# Review of minibinder replacements against an isochorismatase-like protein

The target was the isochorismatase-like domain-containing protein from Actinomycetes.

Target sequence: MGSNPRVEAPYDLSTDHTVLLGVDFQQGFGDGAWEHTPDATAAIARFREAAQSWRAAGGRVVMCREIYYPSDYPGPDGEPIAEVVEHHPLMSGRANAEFHPDLVEPDDVVMRKTGFSAVAAGNLLEILAENGWDTVVMGGLTTPICVGTTSDGLSMAGIKVVILEDACASQPFDGFTAQDAHAFALARFRYLFGQTLTTGEFRTQVGR

Starting binder sequence: MSDEELKERVRQLVKRLAKEELARQGRGEAKVWVIVVIENNKLIIYVVVDGQPADEIEITKEEGKALL

In silico complex, binder last:
């Protein structure tokens, strides 16, 4: 298995076949939040700017979040397990599960996932197929986890993927800073599957 | 009133009201579960009917006390 070629022509990001995806921009991810993500505020700001430009150009946005309902956790008699409902940080109605403010607009598609990957644990591929979208530009939280598993799933399904590198952020891991984990996840993605852009580069292309 | 007492009294009230409403709809045999969680200064009230989400209500602790 040799090196993967990493030089490709820039993907065509025309709004007629491209969608902008925000992964898990939820209040549970942040500096000192439930999932400590020190650079989340900057990533959110970059995504907000990208989405503003994209919508102004007529582009569509999908916002996904990981969220659970009591009925996802039935006990022996079908009654939801109260202990799980009380302590699950991403239960519907809990602050952690809510989107960060001023990200979701009425025309956006909002989708739910019940695991890391919006492909494996959500209906993202169905949404893409229904709308004729074969290209995804994405940002989200966190870079190696929900962003990484979703971008892997999209790429393996034949979807062209661009990750907005400054609109993602990671938690730290044992022996790796948040920034190291983020950078590695992007490097892995570029090696295996697709392209990255800054939000500035993306917005410049959208403005053309 | 303790947070635990508040939760239980609100849970019982909401369960009774939900059962009464379902009975008026001809669904008196439906199984109703109510779970109340306190987060910060708010009550989050989950109503599940026959294993499916039916309602999710967020009120302040003061509003919850006022219902009782």
């Amino acid at each position: 298995m040799g090196s993967n070629p990493r030089v490709e022509a820039p993907y065509d990001l025309s709004t007629d076949h491209t969608v902008l995806l925000g992964v898990d921009f939820q209040q549970g991810f942040g500096d000192g939040a439930w999932e400590h993500t020190p650079d989340a505020t900057a990533a959110i700001a970059r995504f907000r700017e990208a989405a503003q430009s994209w919508r102004a150009a007529g582009g569509r946005v999908v916002m996904c979040r990981e969220i659970y309902y009591p009925s996802d956790y039935p006990g022996p008699d079908g009654e939801p397990i109260a202990e799980v409902v009380e302590h699950h940080p991403l239960m519907s109605g809990r602050a952690n599960a809510e989107f960060h403010p001023d990200l979701v607009e009425p025309d956006d598609v909002v989708m739910r996932k019940t695991g890391f990957s919006a492909v494996a644990a959500g209906n993202l591929l169905e949404i893409l197929a229904e709308n004729g979208w074969d290209t995804v530009v994405m940002g989200g939280l966190t870079t190696p986890i929900c962003v990484g598993t979703t971008s892997d799933g999209l790429s393996m399904a034949g979807i062209k993927v661009v990750i907005l590198e400054d609109a993602c952020a990671s938690q730290p891991f044992d022996g790796f800073t948040a920034q190291d984990a983020h950078a590695f996840a992007l490097a892995r993605f570029r090696y295996l599957f697709g392209q990255t852009l800054t939000t500035g580069e993306f917005r410049t292309q959208v403005g053309r | 009133m303790s947070d635990e007492e508040l939760k239980e009294r609100v849970r019982q009230l909401v369960k009774r009201l939900a059962k009464e409403e379902l009975a008026r709809q001809g669904r008196g045999e439906a199984k109703v579960w109510v779970i109340v969680v306190i987060e910060n200064n708010k009550l989050i009230i989950y109503v599940v009917v026959d294993g499916q989400p039916a309602d999710e209500i967020e009120i302040t602790k003061e509003e919850g006390k006022a219902l009782l």

All structures and binding outcomes described here were predicted by computation, and none was measured.

Trial 1. Binder tryptophan 33, in the first strand, was changed to serine. The starting design had no reliable placement on the target, so the tryptophan's contacts were unknown. The replacement was predicted to improve binding, and the variant became the parent, the design on which further replacements were made. Ser33 lay against target Glu79 and hydrogen-bonded to it. A small hydroxyl side chain probably suited this acidic loop better than a bulky indole.

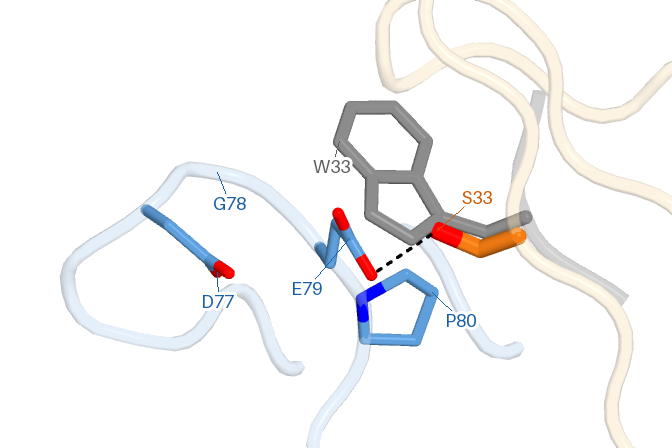
Binder tryptophan 33 (gray) to serine (orange), with target Asp77, Gly78, Glu79 and Pro80 in blue. Dashes in these pictures mark polar contacts in a single prediction; the text goes by what most predictions agree on, which may be fewer bonds.

Trial 2. Binder tyrosine 46, in the second strand, was changed to glutamate. The tyrosine had rested against target Pro70, Val85 and Met91 and hydrogen-bonded to the backbone of Ser92. The modelled interaction became much weaker, and the parent was kept. The variant could not be placed reliably, perhaps because a carboxylate was a poor substitute for an aromatic ring on this nonpolar patch.

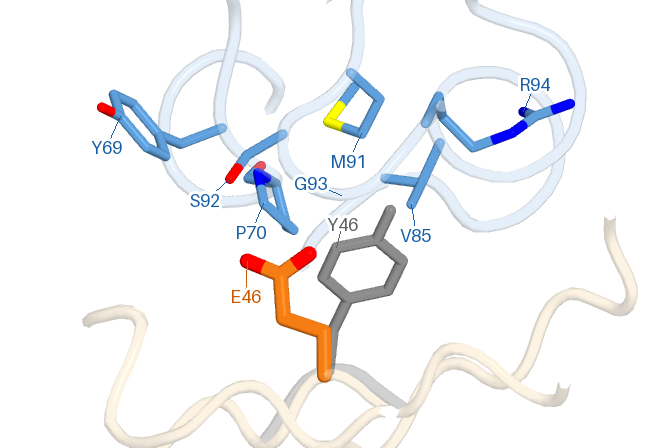
Binder tyrosine 46 to glutamate, overlaid on the parent's pose beside target Pro70, Val85, Met91 and Ser92.

Trial 3. Two binder replacements were combined: lysine 31 to arginine in a loop, and isoleucine 35 to arginine in the first strand. The lysine had touched target Glu79 and hydrogen-bonded to the Asp77 backbone, while the isoleucine had met target Ala82 and Val85. The pair was predicted to be severely damaging and was dropped. No dependable complex emerged. A long, charged side chain on nonpolar helix residues was a plausible cause, although neither replacement was tested alone.

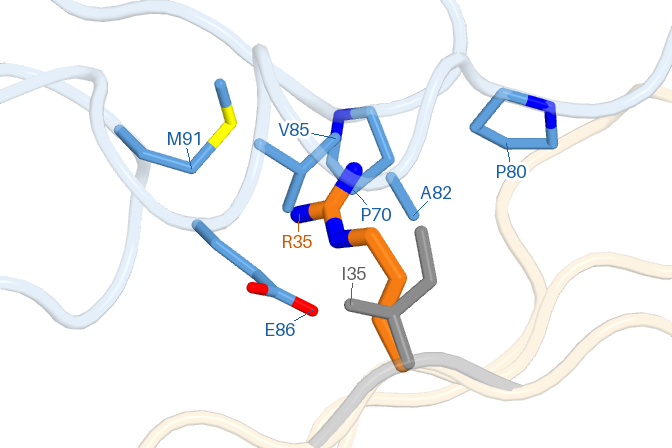
Binder isoleucine 35 to arginine, overlaid on the parent's pose near target Pro80, Ala82 and Val85.

Trial 4. In the binder's second strand, tyrosine 46 went to valine and valine 48 to tryptophan. The tyrosine had contacted target Pro70, Val85, Met91 and Ser92, and the valine had sat against target Pro70 and Pro80. These changes were predicted to impair binding greatly, so the parent stood. The binding arrangement became uncertain. Exchanging large and small side chains may have left a gap at one position and crowded the other.

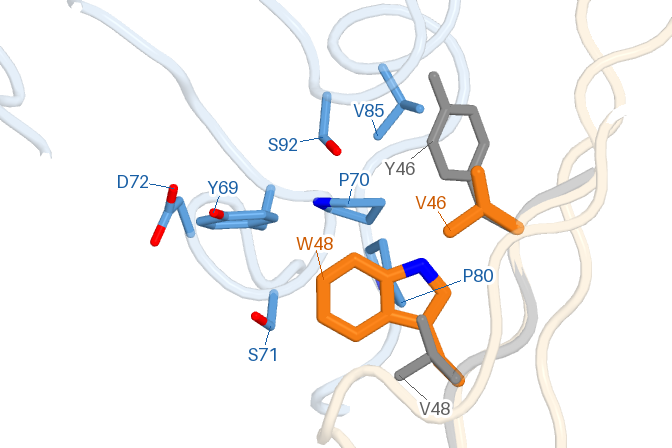
Binder tyrosine 46 to valine and valine 48 to tryptophan, shown in the parent's pose with target Pro70, Pro80 and Val85.

Trial 5. Binder lysine 31 was changed to proline, and glutamate 39, in the first strand, to glutamine. The lysine had reached target Asp77 and Glu79. The glutamate had lain against target Arg94 and Ala95, forming a salt bridge with the former and a hydrogen bond to the latter's backbone. The modelled interaction weakened sharply, and neither change was kept. With no trustworthy structure, a distorted loop and a lost charge both remained possible explanations.

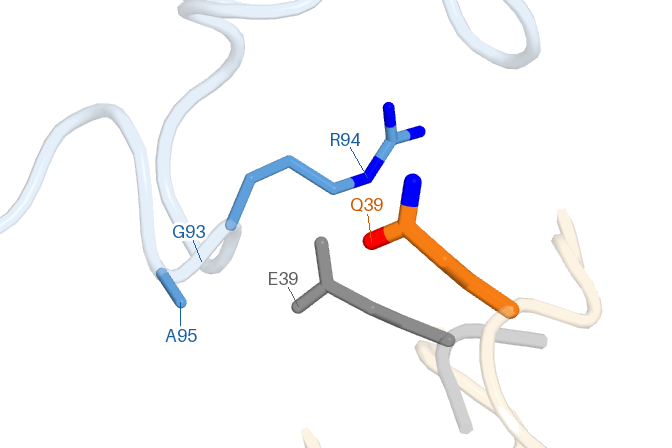
Binder glutamate 39 to glutamine, with target Gly93, Arg94 and Ala95.

Trial 6. Binder glycine 51, a loop residue that had only grazed target Ser71 and Gly78, was changed to leucine. This was predicted to be highly damaging, and the parent was retained. The variant had no well-defined placement. Such faint contacts did not explain the loss, but the loop may have needed glycine's small size or backbone freedom.

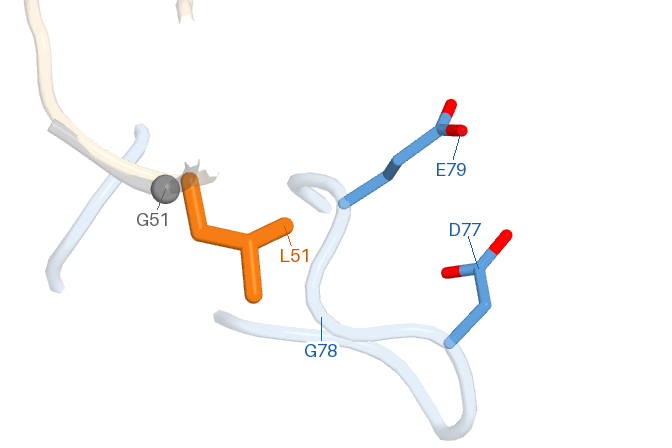
Binder glycine 51 to leucine, superimposed on the parent's pose beside target Asp77, Gly78 and Glu79.

Trial 7. Binder lysine 7, in the first helix, went to tyrosine, and tyrosine 46 went to histidine. The lysine had formed a salt bridge with target Glu86, and the original tyrosine had contacted target Pro70, Val85, Met91 and Ser92. The combination was predicted to impair binding severely and was set aside. New contacts could not be assigned. Losing the salt bridge, offering the nonpolar patch a smaller and more polar ring, or both could have been responsible.

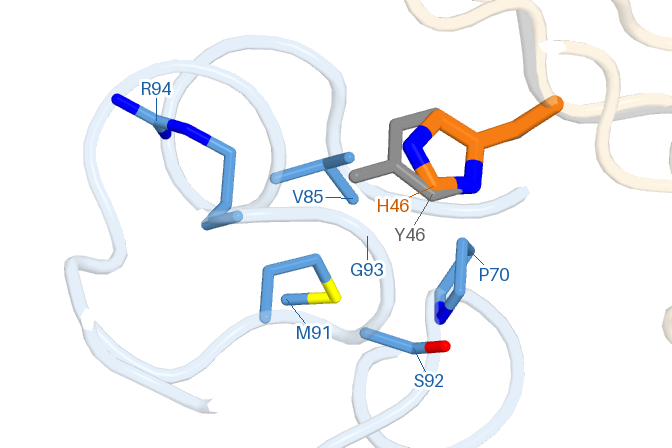
Binder tyrosine 46 to histidine, shown in the parent's pose with target Pro70, Val85 and Met91.

Trial 8. Binder glutamate 39 was changed to tyrosine, and proline 53, in the third strand, to aspartate. The glutamate had engaged target Arg94 and Ala95, and the proline had leaned on target Ser71. The modelled interaction became much stronger, making this variant the parent. Tyr39 lacked the salt bridge but still touched target Arg94 and bonded to the Ala95 backbone. Asp53 lay against target Tyr69 and Ser71, hydrogen-bonding to the serine's side chain and backbone. Binder Tyr46 and Glu56 gained hydrogen bonds to target Arg94 and the Gly93 backbone, respectively, while binder Ser33 lost its bond to target Glu79. The new polar contacts at Ser71 plausibly helped, though the two replacements were not separated.

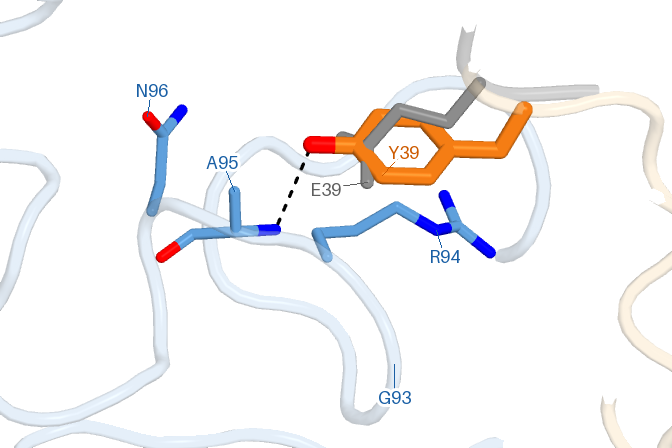
Binder glutamate 39 to tyrosine, with target Gly93, Arg94, Ala95 and Asn96.

Trial 9. Binder glutamine 52, which had brushed target Ser71 from the third strand, was changed to glutamate. The replacement was predicted to be tolerated, with little change either way, and was not carried forward. Glu52 made no persistent contact with the target, which probably explained why the added charge mattered so little.

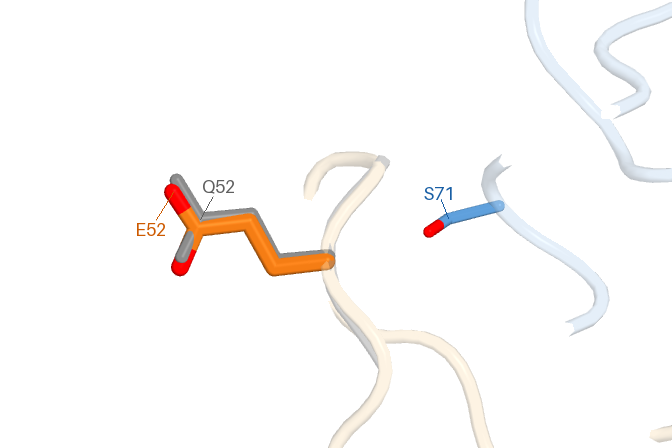
Binder glutamine 52 to glutamate, with target Ser71.

Trial 10. Binder tyrosine 46 was changed to serine. In this parent it had covered target Pro70 and Val85 and hydrogen-bonded to Arg94 and the Ser92 backbone. A far weaker modelled interaction followed, and the tyrosine stayed. No reliable complex was obtained. Serine retained a hydroxyl but presumably lacked the ring's reach and nonpolar surface.

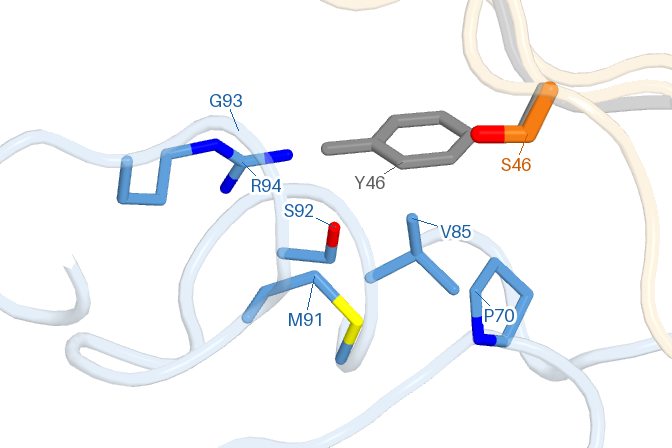
Binder tyrosine 46 to serine, overlaid on the parent's pose among target Pro70, Val85, Ser92 and Arg94.

Trial 11. Binder lysine 31 went to leucine, and valine 37, in the first strand, to glutamine. The lysine had bonded to the backbone of target Asp77, and the valine had rested on target Val85 and Glu86. Together they were predicted to be very damaging, leaving the parent unchanged. The variant's position on the target was unresolved. Leucine could not supply the side-chain hydrogen bond, and glutamine may have fitted the helix surface less well than compact valine.

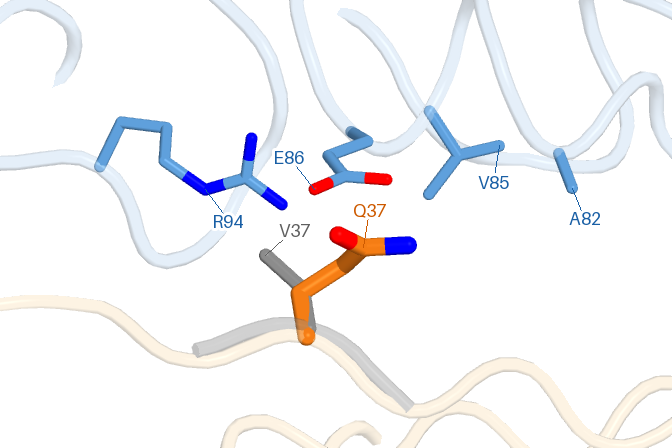
Binder valine 37 to glutamine, superimposed on the parent's pose near target Ala82, Val85 and Glu86.

Trial 12. Binder aspartate 53 was changed to serine. It had lain against target Tyr69 and Ser71 and hydrogen-bonded to the latter. The replacement was predicted to impair binding greatly and was discarded. Ser53 still hydrogen-bonded to target Ser71 but no longer fitted closely against it or Tyr69, while binder Tyr46 regained contact with target Met91. Aspartate's size or charge may have mattered, although these modest shifts did not fully explain so large a loss.

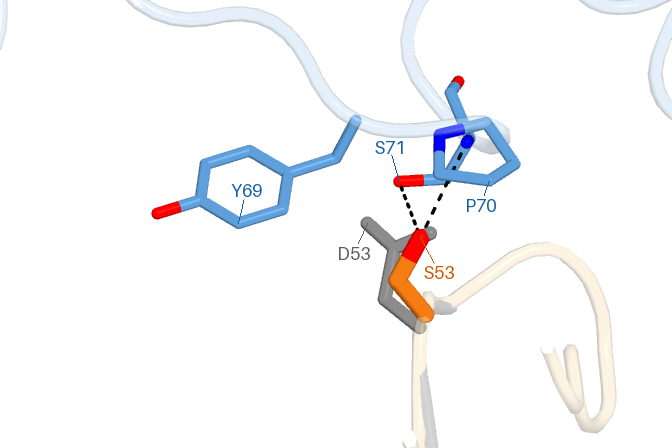
Binder aspartate 53 to serine, with target Tyr69, Pro70 and Ser71.

Trial 13. Binder tyrosine 39 was changed back to glutamate, and asparagine 41, in a loop, to glycine. The tyrosine had touched target Arg94 and bonded to the Ala95 backbone, whereas the asparagine had no lasting target contact. The pair was predicted to be advantageous and gave the new parent. Glu39 kept both contacts without recovering its salt bridge, and Gly41 stayed out of the interface. Binder Ser33 regained its bond to target Glu79 and met target Pro80, and binder Ile44 shifted from target Gly93 to Arg94. Binder Asp53 lost touch with target Tyr69, suggesting that this contact was dispensable. Glycine may have eased the turn between strands, but its effect was not isolated.

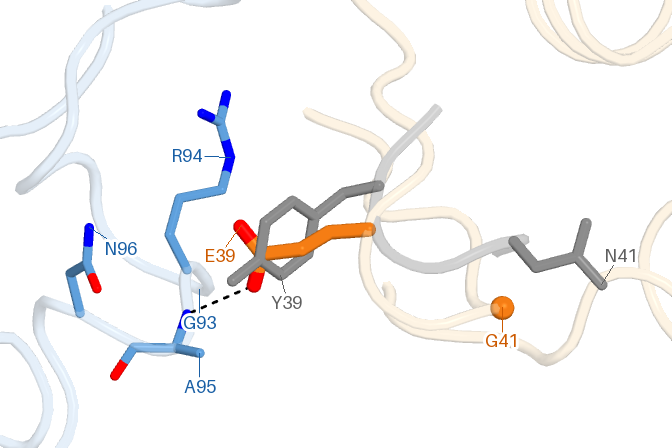
Binder tyrosine 39 to glutamate and asparagine 41 to glycine, with target Gly93, Arg94, Ala95 and Asn96.

Trial 14. Binder lysine 31 went to leucine and tyrosine 46 to histidine. The lysine had touched target Glu79, and the tyrosine had covered target Pro70, Val85 and Met91 while bonding to the Ser92 backbone. The modelled interaction got weaker, and the parent was kept. Leu31 still met target Glu79, and His46 retained target Pro70 and Val85 but lost Met91 and Ser92. Binder Gly51 also lost its backbone hydrogen bond to target Glu79. Histidine's shorter reach was a likely factor, though the leucine could have contributed.

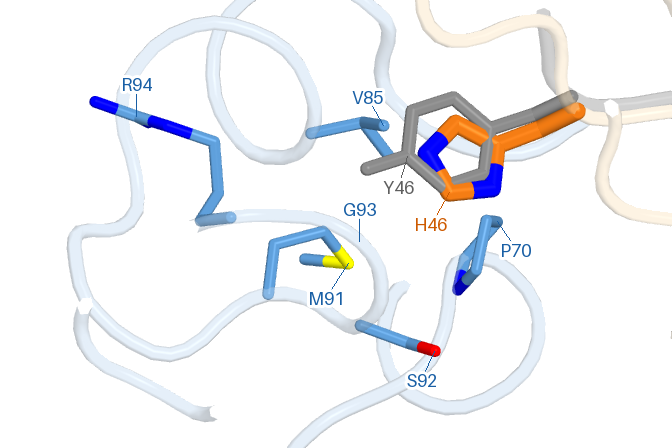
Binder tyrosine 46 to histidine, with target Pro70, Val85, Met91 and Ser92.

Trial 15. Binder glycine 51, whose backbone had hydrogen-bonded to target Glu79, was changed to glutamine. This was predicted to impair binding and was not adopted. Gln51 lacked that bond and only skimmed target Ser71 and Gly78. Farther away, binder Ile44 lost contact with target Arg94, and binder Glu56 its bond to target Gly93. As with leucine, adding a side chain may have reshaped the loop and shifted the strands.

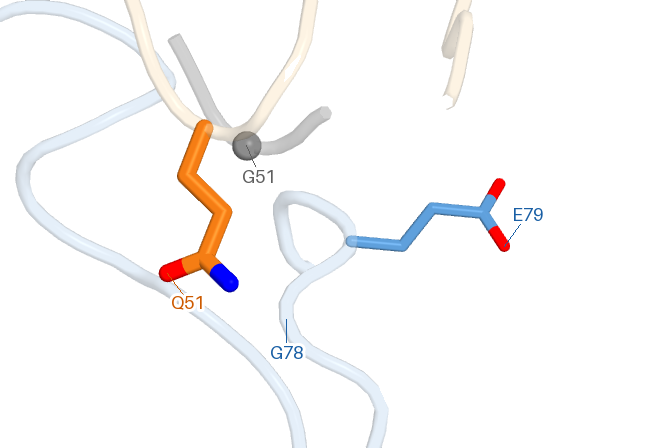
Binder glycine 51 to glutamine, with target Gly78 and Glu79.

The best design came from trial 13. It differed from the start by tryptophan 33 to serine, asparagine 41 to glycine and proline 53 to aspartate. Its modelled interaction was much stronger than that of the starting design, and its interface was predicted with confidence.

Final binder sequence: MSDEELKERVRQLVKRLAKEELARQGRGEAKVSVIVVIENGKLIIYVVVDGQDADEIEITKEEGKALL

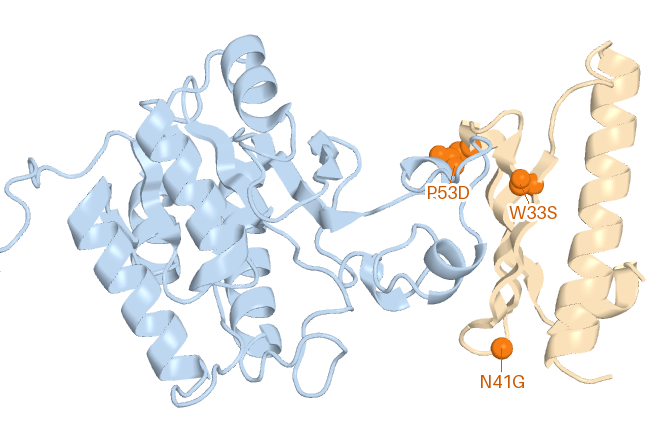
The whole final complex, with the target pale blue, the binder pale orange and the side chains that differ from the start as orange spheres.

The predictions favored a binder whose strands laid a nonpolar center over target Pro70, Pro80, Ala82, Val85 and Met91. Binder Ile35 and Val48 supplied branched aliphatic side chains, and Tyr46 supplied an aromatic ring and a hydrogen bond to the backbone of target Ser92. Of these three, only Tyr46 was tested alone. Nearby, binder Val37 and Ile44 rested against target Glu86 and Arg94, respectively.

Around that center, the predictions favored a small, polar Ser33 and an unencumbered Gly51 on the binder beside target Glu79, and binder Asp53 against target Ser71. Binder Lys31 also lay against target Glu79, while binder Glu39 and Glu56 hydrogen-bonded to the target stretch from Ser92 to Ala95, with no salt bridge to Arg94 required. The predictions disfavored tryptophan at binder position 33, glutamate or serine at 46, leucine or glutamine at 51, and serine at 53. On the less direct evidence of paired replacements, they also disfavored arginine at 35, glutamine at 37, histidine or valine at 46, tryptophan at 48 and the loss of binder Lys31.